Designing a minibinder against a UspA domain-containing protein from Halobacteria

The chemical problem here is a site of two characters. The target, a UspA domain-containing protein, offers a greasy patch on its helices, made by F23, V26, F27, V120 and I123. Around that patch sit charges: R19 and R142 are positive, D134 and D137 negative. Beside it runs a strand, D137 to R142, whose backbone can hydrogen-bond with a strand laid alongside. A binder must cover the grease without leaving the charges badly matched.

Target sequence: MTLVVPFDGSELAEAALVRAAEFGTVFEEDVLAVSVIRNGNVKYAREHDWIGPNEDFDLETVVTSLHEQVMDLCPSSDFRHTVVDRYAPAGAVAKAIRKLAKREDASMVFIGSENAGHLVTSISSIGGSIASDDAYDVVIVRHRNPSKIAKLRNTSPHRQPKSDFYLPE

Starting minibinder, 72 residues: MIKFPDNSIFIIPKGSIPFDADSIKSFIERYRRRFGSARLISIYPLSDKYLLIQLYDEKLDITLNFILRKKR

In silico complex, binder last:
Amino acid sequence: MTLVVPFDGSELAEAALVRAAEFGTVFEEDVLAVSVIRNGNVKYAREHDWIGPNEDFDLETVVTSLHEQVMDLCPSSDFRHTVVDRYAPAGAVAKAIRKLAKREDASMVFIGSENAGHLVTSISSIGGSIASDDAYDVVIVRHRNPSKIAKLRNTSPHRQPKSDFYLPE
Amino acid sequence: MIKFPDNSIFIIPKGSIPFDADSIKSFIERYRRRFGSARLISIYPLSDKYLLIQLYDEKLDITLNFILRKKR
Repeated sequence: MTLVVPFDGSELAEAALVRAAEFGTVFEEDVLAVSVIRNGNVKYAREHDWIGPNEDFDLETVVTSLHEQVMDLCPSSDFRHTVVDRYAPAGAVAKAIRKLAKREDASMVFIGSENAGHLVTSISSIGGSIASDDAYDVVIVRHRNPSKIAKLRNTSPHRQPKSDFYLPE
Repeated sequence: MIKFPDNSIFIIPKGSIPFDADSIKSFIERYRRRFGSARLISIYPLSDKYLLIQLYDEKLDITLNFILRKKR
């Protein structure tokens, strides 16, 4: 059984990966980080300082940078990437992650979200629904460094780069 | 009022269960067995379709917020 972590290089994805690594140690399960990359997404690569402000998109640079971040946080993690069309719909990233999680026989998929509390409030207040899957548990992680709760002020959650991670409204 | 500690996570388990007492107890026992001596904090109905179960896991030092889906 495998703990799957969608990884886009954001602070929330880092928090999800760290939490998955802790679960993997306790439950003796393998960790797999998965990056779904929009081909030609220059803005994304520049926002992460992986390419210069006037450089064209370079997939190999993006993949290498993501892989290095994964190895820095969880050296025992496996890493996979896949590429979707530059203009693929918002749901295409989530679909790719869901397919891979099933293919890898995932027990859990770890997703970072700055607004996880709003998920519960939405369900309680307006009868909202959450997205789920019958093949694996979905784990929603709120903060970086989950095993040692920050004693200092948290960085603003809205500073994380935009993510296509699957999370219902 | 539901309280969500900063060191907590949300878990949406695969599948669904009936919301009778025996089914809920079996769910808690299954996850307590997996998470060791995880302590029950609370059970809250969120809606007619969802139930919140909060467990505290001492090994991870974390609150686990399980959002269970009702089997129809």

The starting binder lays its first strand along that target strand, with F10 pairing backbone to backbone with I140 and I12 with V138. Its F4, F10 and L46 pack on V120, F35 covers F23 and F27, and R69 forms a salt bridge with D134. Everything said here about binding is a structure prediction model's reasonable guess, not a laboratory measurement. Each round below swaps one or two binder residues in the best design so far, called the reference.

1. Round 1 makes the swaps M1E + I9V, and the pair is expected to be a stronger binder than the starting design. Residue 1 is in the loop at the binder's start and has no lasting contact with the target as either M or E. Residue 9 is in the first strand, where I9 packs on the target's R19, F23, V139 and V141; the smaller V9 keeps only R19 and V139. Elsewhere, the binder's K59 now packs on the target's V26. Fewer contacts at position 9 don't explain a gain, and the two swaps can't be separated. Both carry forward in the new reference.

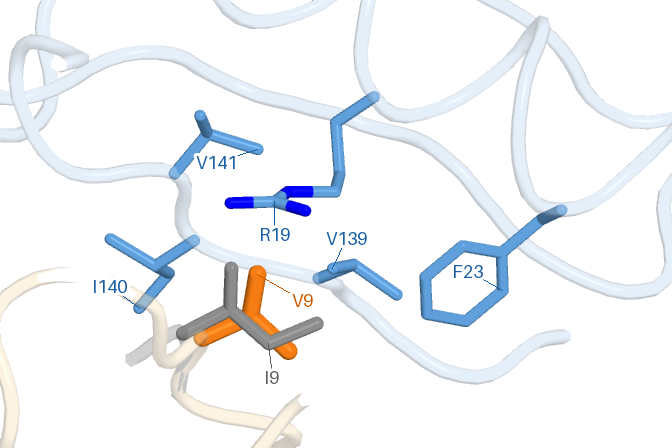
Close-up of I9V, with the old side chain gray, the new one orange and the target's R19, F23, V139, I140 and V141 blue. Here and below, any dashes link polar atoms that lie close in one sampled model; the text counts only contacts that most of the models share.

2. Round 2 tries D6E, and predicted affinity stays level. Position 6 is in the loop before the first strand, where D6 only grazes the target's R142. E6 does the same. The swap keeps the negative charge and adds a little length, so the likely reason for the tie is that little changes chemically at a marginal contact. The reference stays as it was, with D6.

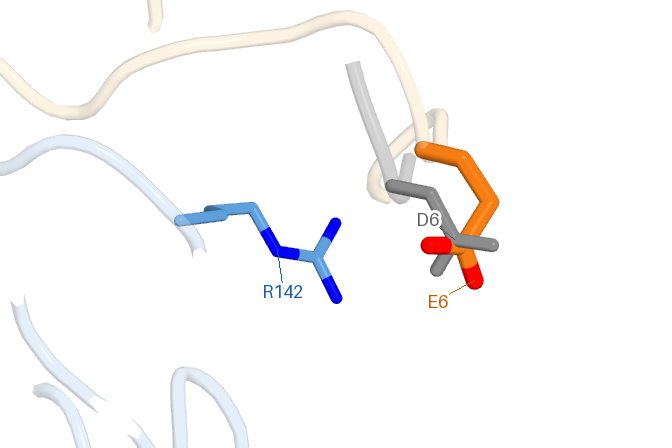
Close-up of D6E beside the target's R142.

3. V9A + F35Y is the change in round 3, and it is predicted to impair binding. In the first strand, V9 packs on the target's R19 and V139, while A9 makes only slight contact with V139 and I140. In the loop after the helix, F35 packs on the target's F23 and F27; Y35 keeps F27, gives up F23 and reaches M108. The binder's Y31 also loses its hydrogen bond to D137, and Y50 its contacts with I130. Alanine's small side chain probably covers too little here, but the tyrosine could share the blame. Neither swap is kept.

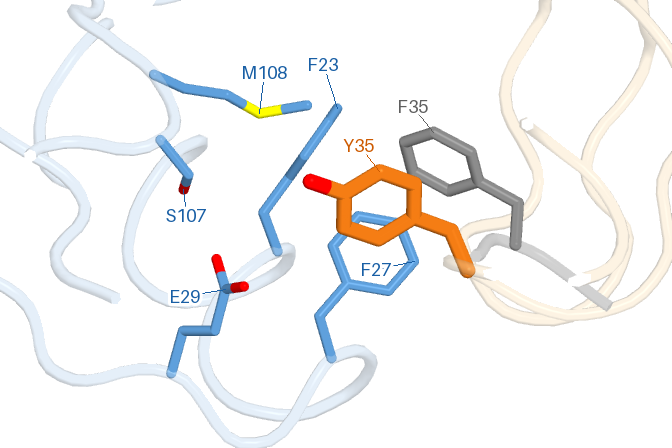
Close-up of F35Y, with the target's F23, F27, E29, S107 and M108.

4. Round 4 makes a single swap, R34I, and the new design outperforms the reference in silico. Residue 34 sits near the end of the binder's helix. R34 forms a salt bridge with the target's E29, hydrogen-bonds to S107 and packs on M108; I34 drops all of these and packs on F27. Nearby, the binder's Y31 trades a hydrogen bond to D137 for packing on F27, F35 gains V26, and I11 gains F23. A plausible reason is that a greasy side chain suits this greasy patch better than a charged one, even at the cost of a salt bridge. I34 joins E1 and V9 in the new reference.

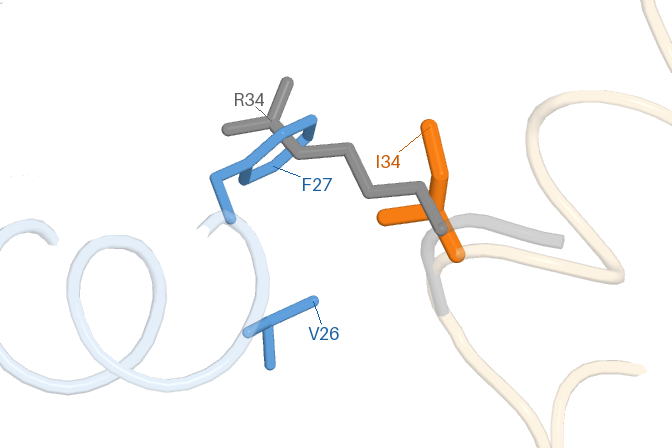
Close-up of R34I near the target's V26 and F27, with the old binder laid onto the new pose.

5. In round 5 the swap is K14R, and no real change in binding is predicted. Position 14 lies in the loop after the first strand. K14 packs on the target's D134 and Y136, and its backbone hydrogen-bonds to D137. R14 keeps all of that and adds a salt bridge with D137, along with side-chain hydrogen bonds to the backbone of S107 and A135. The contacts don't say why these additions bring no gain. Both residues are positive, which fits a neighborhood of acids. K14 stays in the reference.

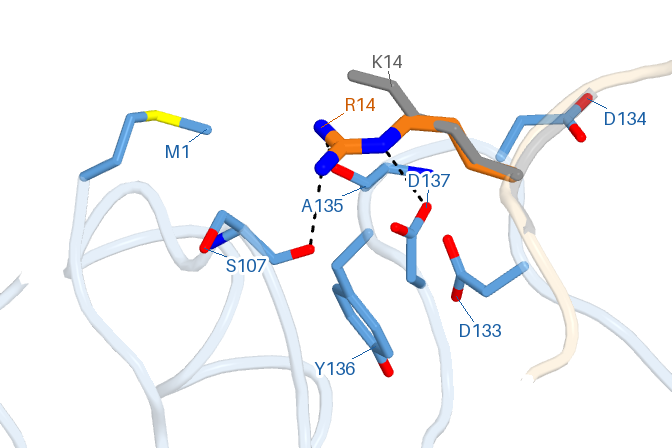
Close-up of K14R, with the target's M1, S107, D133, D134, A135, Y136 and D137.

6. Round 6 pairs F10K + R72N, a combination expected to be a weaker binder. F10, in the first strand, packs on the target's A116, V120 and R142. K10 keeps the backbone pairing with I140 but loses that packing, and its side chain hydrogen-bonds to T121 and to the backbone of H118 and L119. The whole pose shifts as well. Residue 72, at the binder's tail, has no lasting contact before or after. The likely problem is a charged chain replacing a large greasy one, although the swaps are not tested apart. The reference is unchanged.

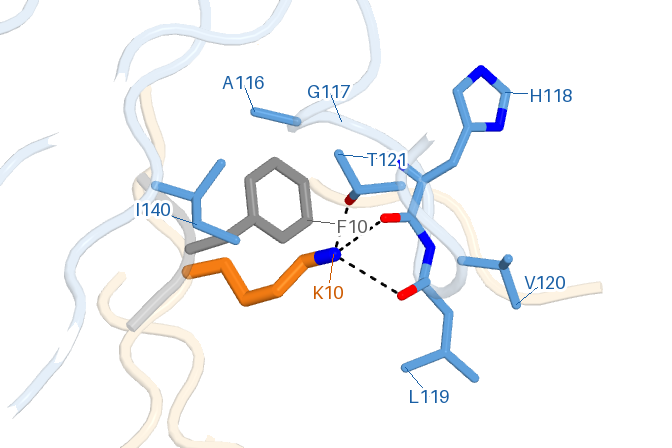
Close-up of F10K, with the target's A116, G117, H118, L119, V120, T121 and I140.

7. The swap in round 7 is I11T, and it is predicted to weaken binding by a large margin. I11, in the middle of the first strand, packs on the target's F23 and V139. T11 holds no lasting contact. The pose moves, and the binder's P5 loses its backbone hydrogen bond to R142. Threonine is smaller and more polar than isoleucine, which probably makes it a poor cover for greasy neighbors. Since this swap is made alone, the loss belongs to it. I11 remains.

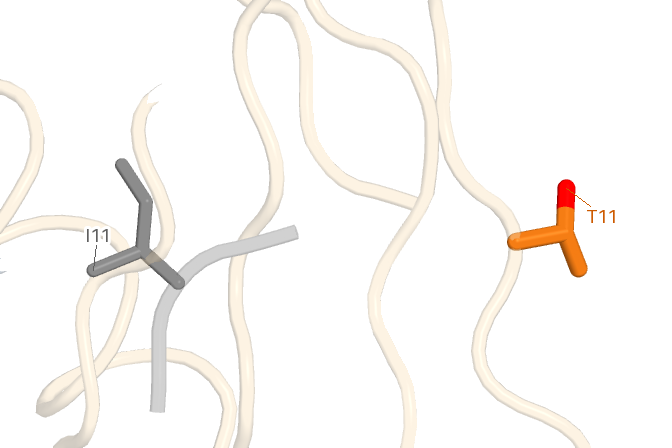
Close-up of I11T, with the old binder laid onto the new pose and no target residue close enough to be drawn.

8. F4Y + R69K comes next, and this pair is predicted to bind about as well as the reference. F4, in the loop near the binder's start, packs on the target's V120; Y4 packs on G117 instead and keeps the backbone hydrogen bond to R142. R69, in the last strand, has a salt bridge with D134 and a hydrogen bond to S132, and K69 holds neither. Losing those polar contacts costs nothing visible in the prediction, though a gain at one position could be hiding a loss at the other. The reference keeps F4 and R69.

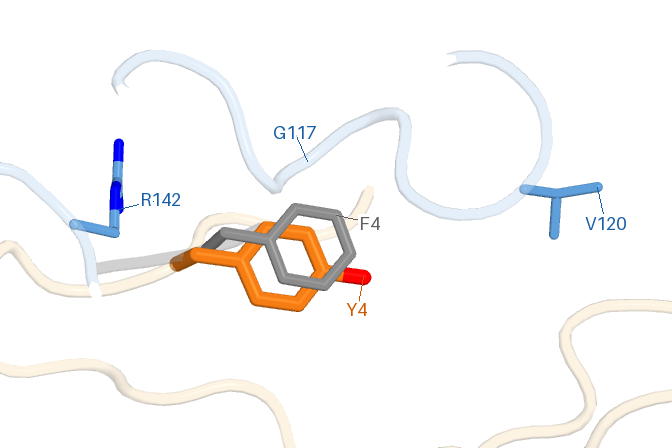
Close-up of F4Y, with the target's G117, V120 and R142.

9. Round 9 swaps Y31E, and predicted affinity falls sharply. In the reference, Y31 on the binder's helix packs on the target's F27. E31 makes no lasting contact. The binder's Y50 also loses its hold on I130, while F4 gains G117 and L60 gains V26. The simplest inference is that a charged side chain can't replace an aromatic one against F27. The swap is made alone, so the cost is its own, and Y31 stays.

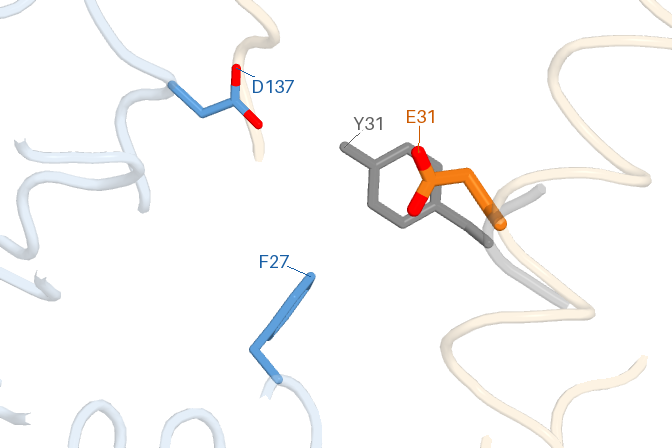
Close-up of Y31E, with the target's F27 and D137.

10. Round 10 combines P13V + L46M, and the prediction is a tie with the reference. Residue 13, in the loop after the first strand, brushes the target's D137 as either proline or valine. L46, in the second strand, packs on V120 and I123, and M46 keeps V120 alone. The binder's Y50 loses its contacts with I130 here, too. Methionine is also greasy and close to leucine in size, which may be why the change is tolerated. Neither swap is adopted.

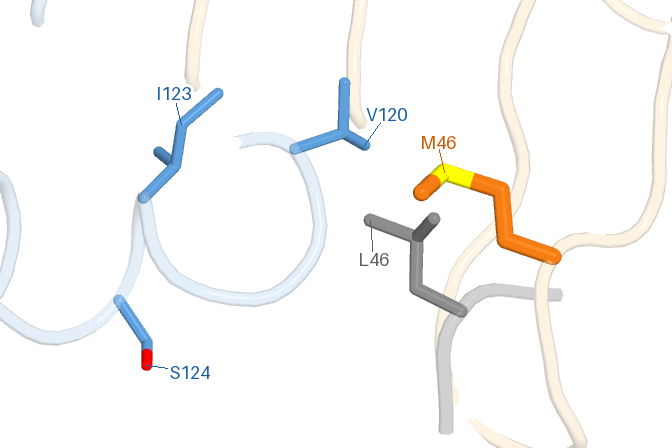
Close-up of L46M, with the target's V120, I123 and S124.

11. With L46F + R69F, round 11 underperforms the reference in silico. F46 still packs on the target's V120 but not on I123. F69 packs on I123, giving up the hydrogen bond to S132 and the salt bridge with D134 that R69 makes. Y50 again loses I130. One possibility is that the larger aromatic ring at position 46 fits poorly, but the fault could equally lie at 69. L46 and R69 stay in place.

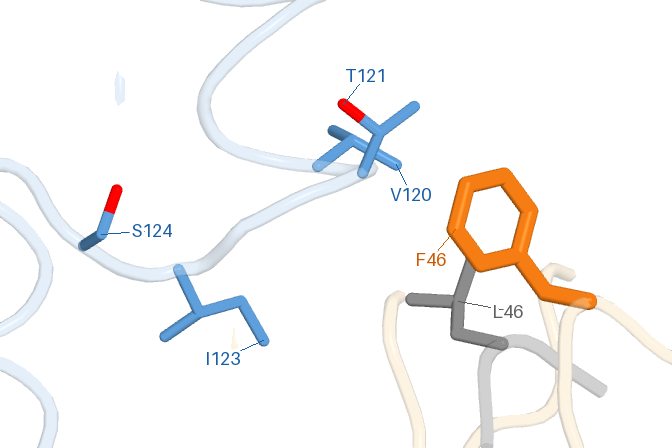
Close-up of L46F, with the target's V120, T121, I123 and S124.

12. P13Y + F35V is tested in round 12, and it is expected to be a weaker binder. Y13 only skims the target's D137, just as P13 does. F35 packs on F23, V26 and F27, whereas V35 reaches F27 alone. The binder's I11 also loses F23, though it gains D137. Valine is much smaller than phenylalanine and probably leaves part of the greasy patch uncovered. That reading puts the weight on position 35, but the pair does not prove it. The reference keeps P13 and F35.

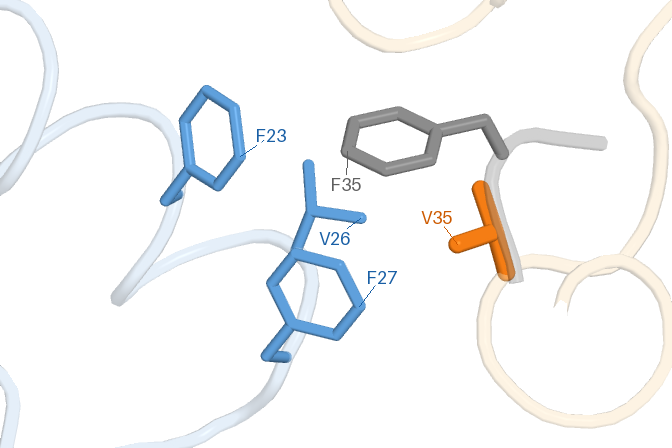
Close-up of F35V, with the target's F23, V26 and F27.

13. Round 13 swaps L46W + L64K, and together they are predicted to weaken binding greatly. Oddly, both new side chains keep the old partners: W46 packs on the target's V120 and I123, and K64, in the last strand, on F23. The damage shows elsewhere. The pose shifts, and the binder's Y31 and I34 both lose F27. A bulky tryptophan or a charged lysine beside F23 could each be responsible, and the contacts don't settle which. Both leucines remain.

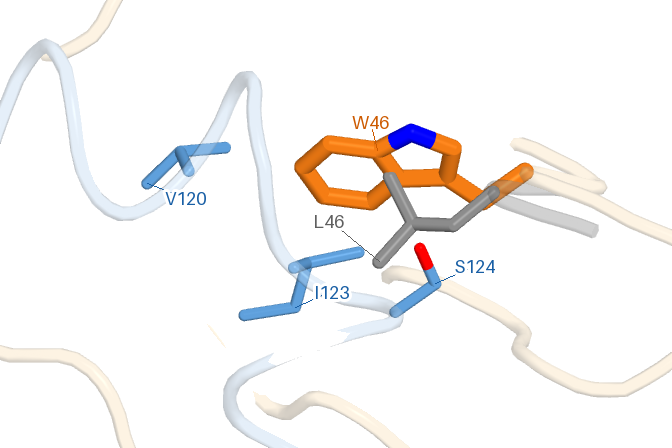
Close-up of L46W, with the target's V120, I123 and S124.

14. In round 14, Y50L is swapped alone, and a large drop in predicted affinity follows. Y50, in the third strand, packs on the target's I123, S129 and I130, and its side chain hydrogen-bonds to the backbone of I130. L50 has no lasting contact, and the pose shifts. Losing I130 can't be the whole story, because round 10 loses it without a penalty. Leucine does lack both the ring and the polar group of tyrosine, which may matter more broadly. Y50 is retained.

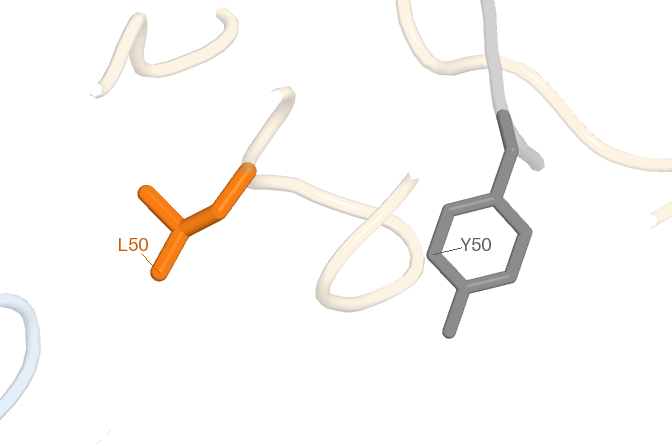
Close-up of Y50L, with the old binder laid onto the new pose and no target residue close enough to be drawn.

15. The swap I62S makes up round 15, and it is predicted to impair binding. I62, in the last strand, packs on the target's R19 and F23. S62 hydrogen-bonds to R19 but no longer packs on either. The binder's Y31 and I34 also lose F27, although Y31 regains a hydrogen bond to D137. A small polar side chain probably gives too little greasy cover beside F23, and the new hydrogen bond does not make up for it. I62 stays.

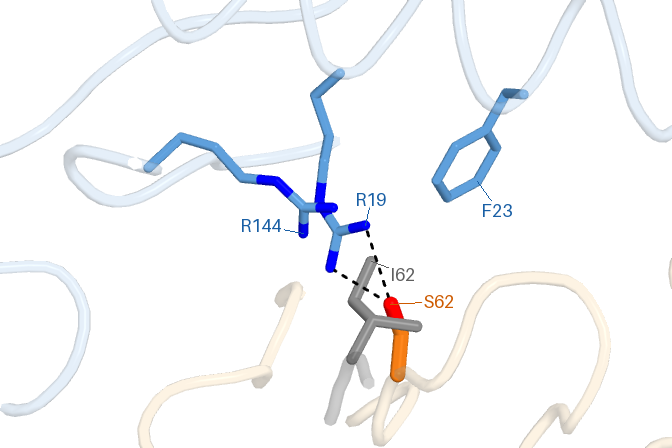
Close-up of I62S, with the target's R19, F23 and R144.

16. Round 16 brings F10L + F35Y, and the double swap is expected to be a much weaker binder. L10 keeps its backbone pairing with the target's I140 but exchanges A116, V120 and R142 for L119 and I140. Y35 keeps F23 and loses V26 and F27. The pose shifts, and the binder's P5 loses its backbone hydrogen bond to R142. Leucine is greasy but has no aromatic ring, so grease alone may not be enough at position 10; the tyrosine could also contribute. Neither change is kept.

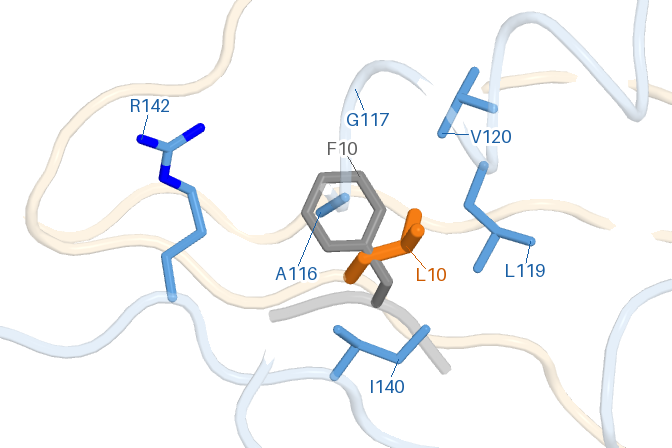
Close-up of F10L, with the target's A116, G117, L119, V120, I140 and R142.

17. P13W is the swap in round 17, and predicted binding is essentially unchanged. W13 touches the target's D137 as lightly as P13 does. Around it, the binder's D6 gains R144 and I11 gains D137, while Y50 loses I130 and R69 loses S132. The likely reason for the tie is that position 13 lies at the margin, where even a large aromatic side chain finds little to hold. The reference stays unchanged.

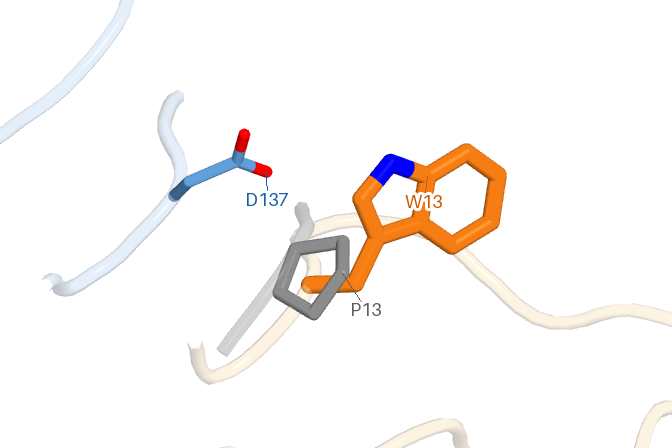
Close-up of P13W beside the target's D137.

The best design overall is therefore the one from round 4, which carries M1E, I9V and R34I. It is predicted to bind far better than the starting design, though whether it binds at all remains untested.

Final minibinder: EIKFPDNSVFIIPKGSIPFDADSIKSFIERYRRIFGSARLISIYPLSDKYLLIQLYDEKLDITLNFILRKKR

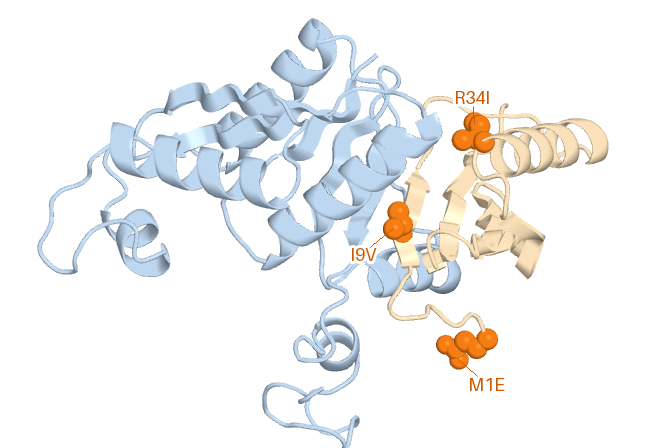
The whole final complex, with the target pale blue, the binder pale orange and the side chains that differ from the start shown as orange spheres.

What does this target want from a binder? Above all, the predictions favor greasy and aromatic cover over its helices. The clearest evidence comes from swaps made alone. Position 11 needs a greasy side chain such as isoleucine, not threonine. Positions 31 and 50 call for tyrosine, since glutamate at 31 and leucine at 50 are both costly. Position 62 favors isoleucine over serine, and position 34 favors isoleucine over arginine, even though the arginine has a salt bridge.

Other preferences are likely but less certain, because the swaps came in pairs. Phenylalanine looks best at 10 and 35, where every alternative tried sits in a weaker design. At position 9, valine appears in an improved pair and alanine in a poorer one. Position 46 seems to accept leucine or methionine, while phenylalanine and tryptophan appear only in weaker designs. Lysine at 64 is also suspect.

The edges are more forgiving. Position 14 takes either lysine or arginine near the target's acids, position 6 takes either acid, and position 13 tolerates tryptophan. Tyrosine at 4 and lysine at 69 are tolerated together. What the predictions advise against is putting charged or small polar side chains against the greasy patch around F23 and F27, or expecting an added hydrogen bond or salt bridge to repay lost packing there.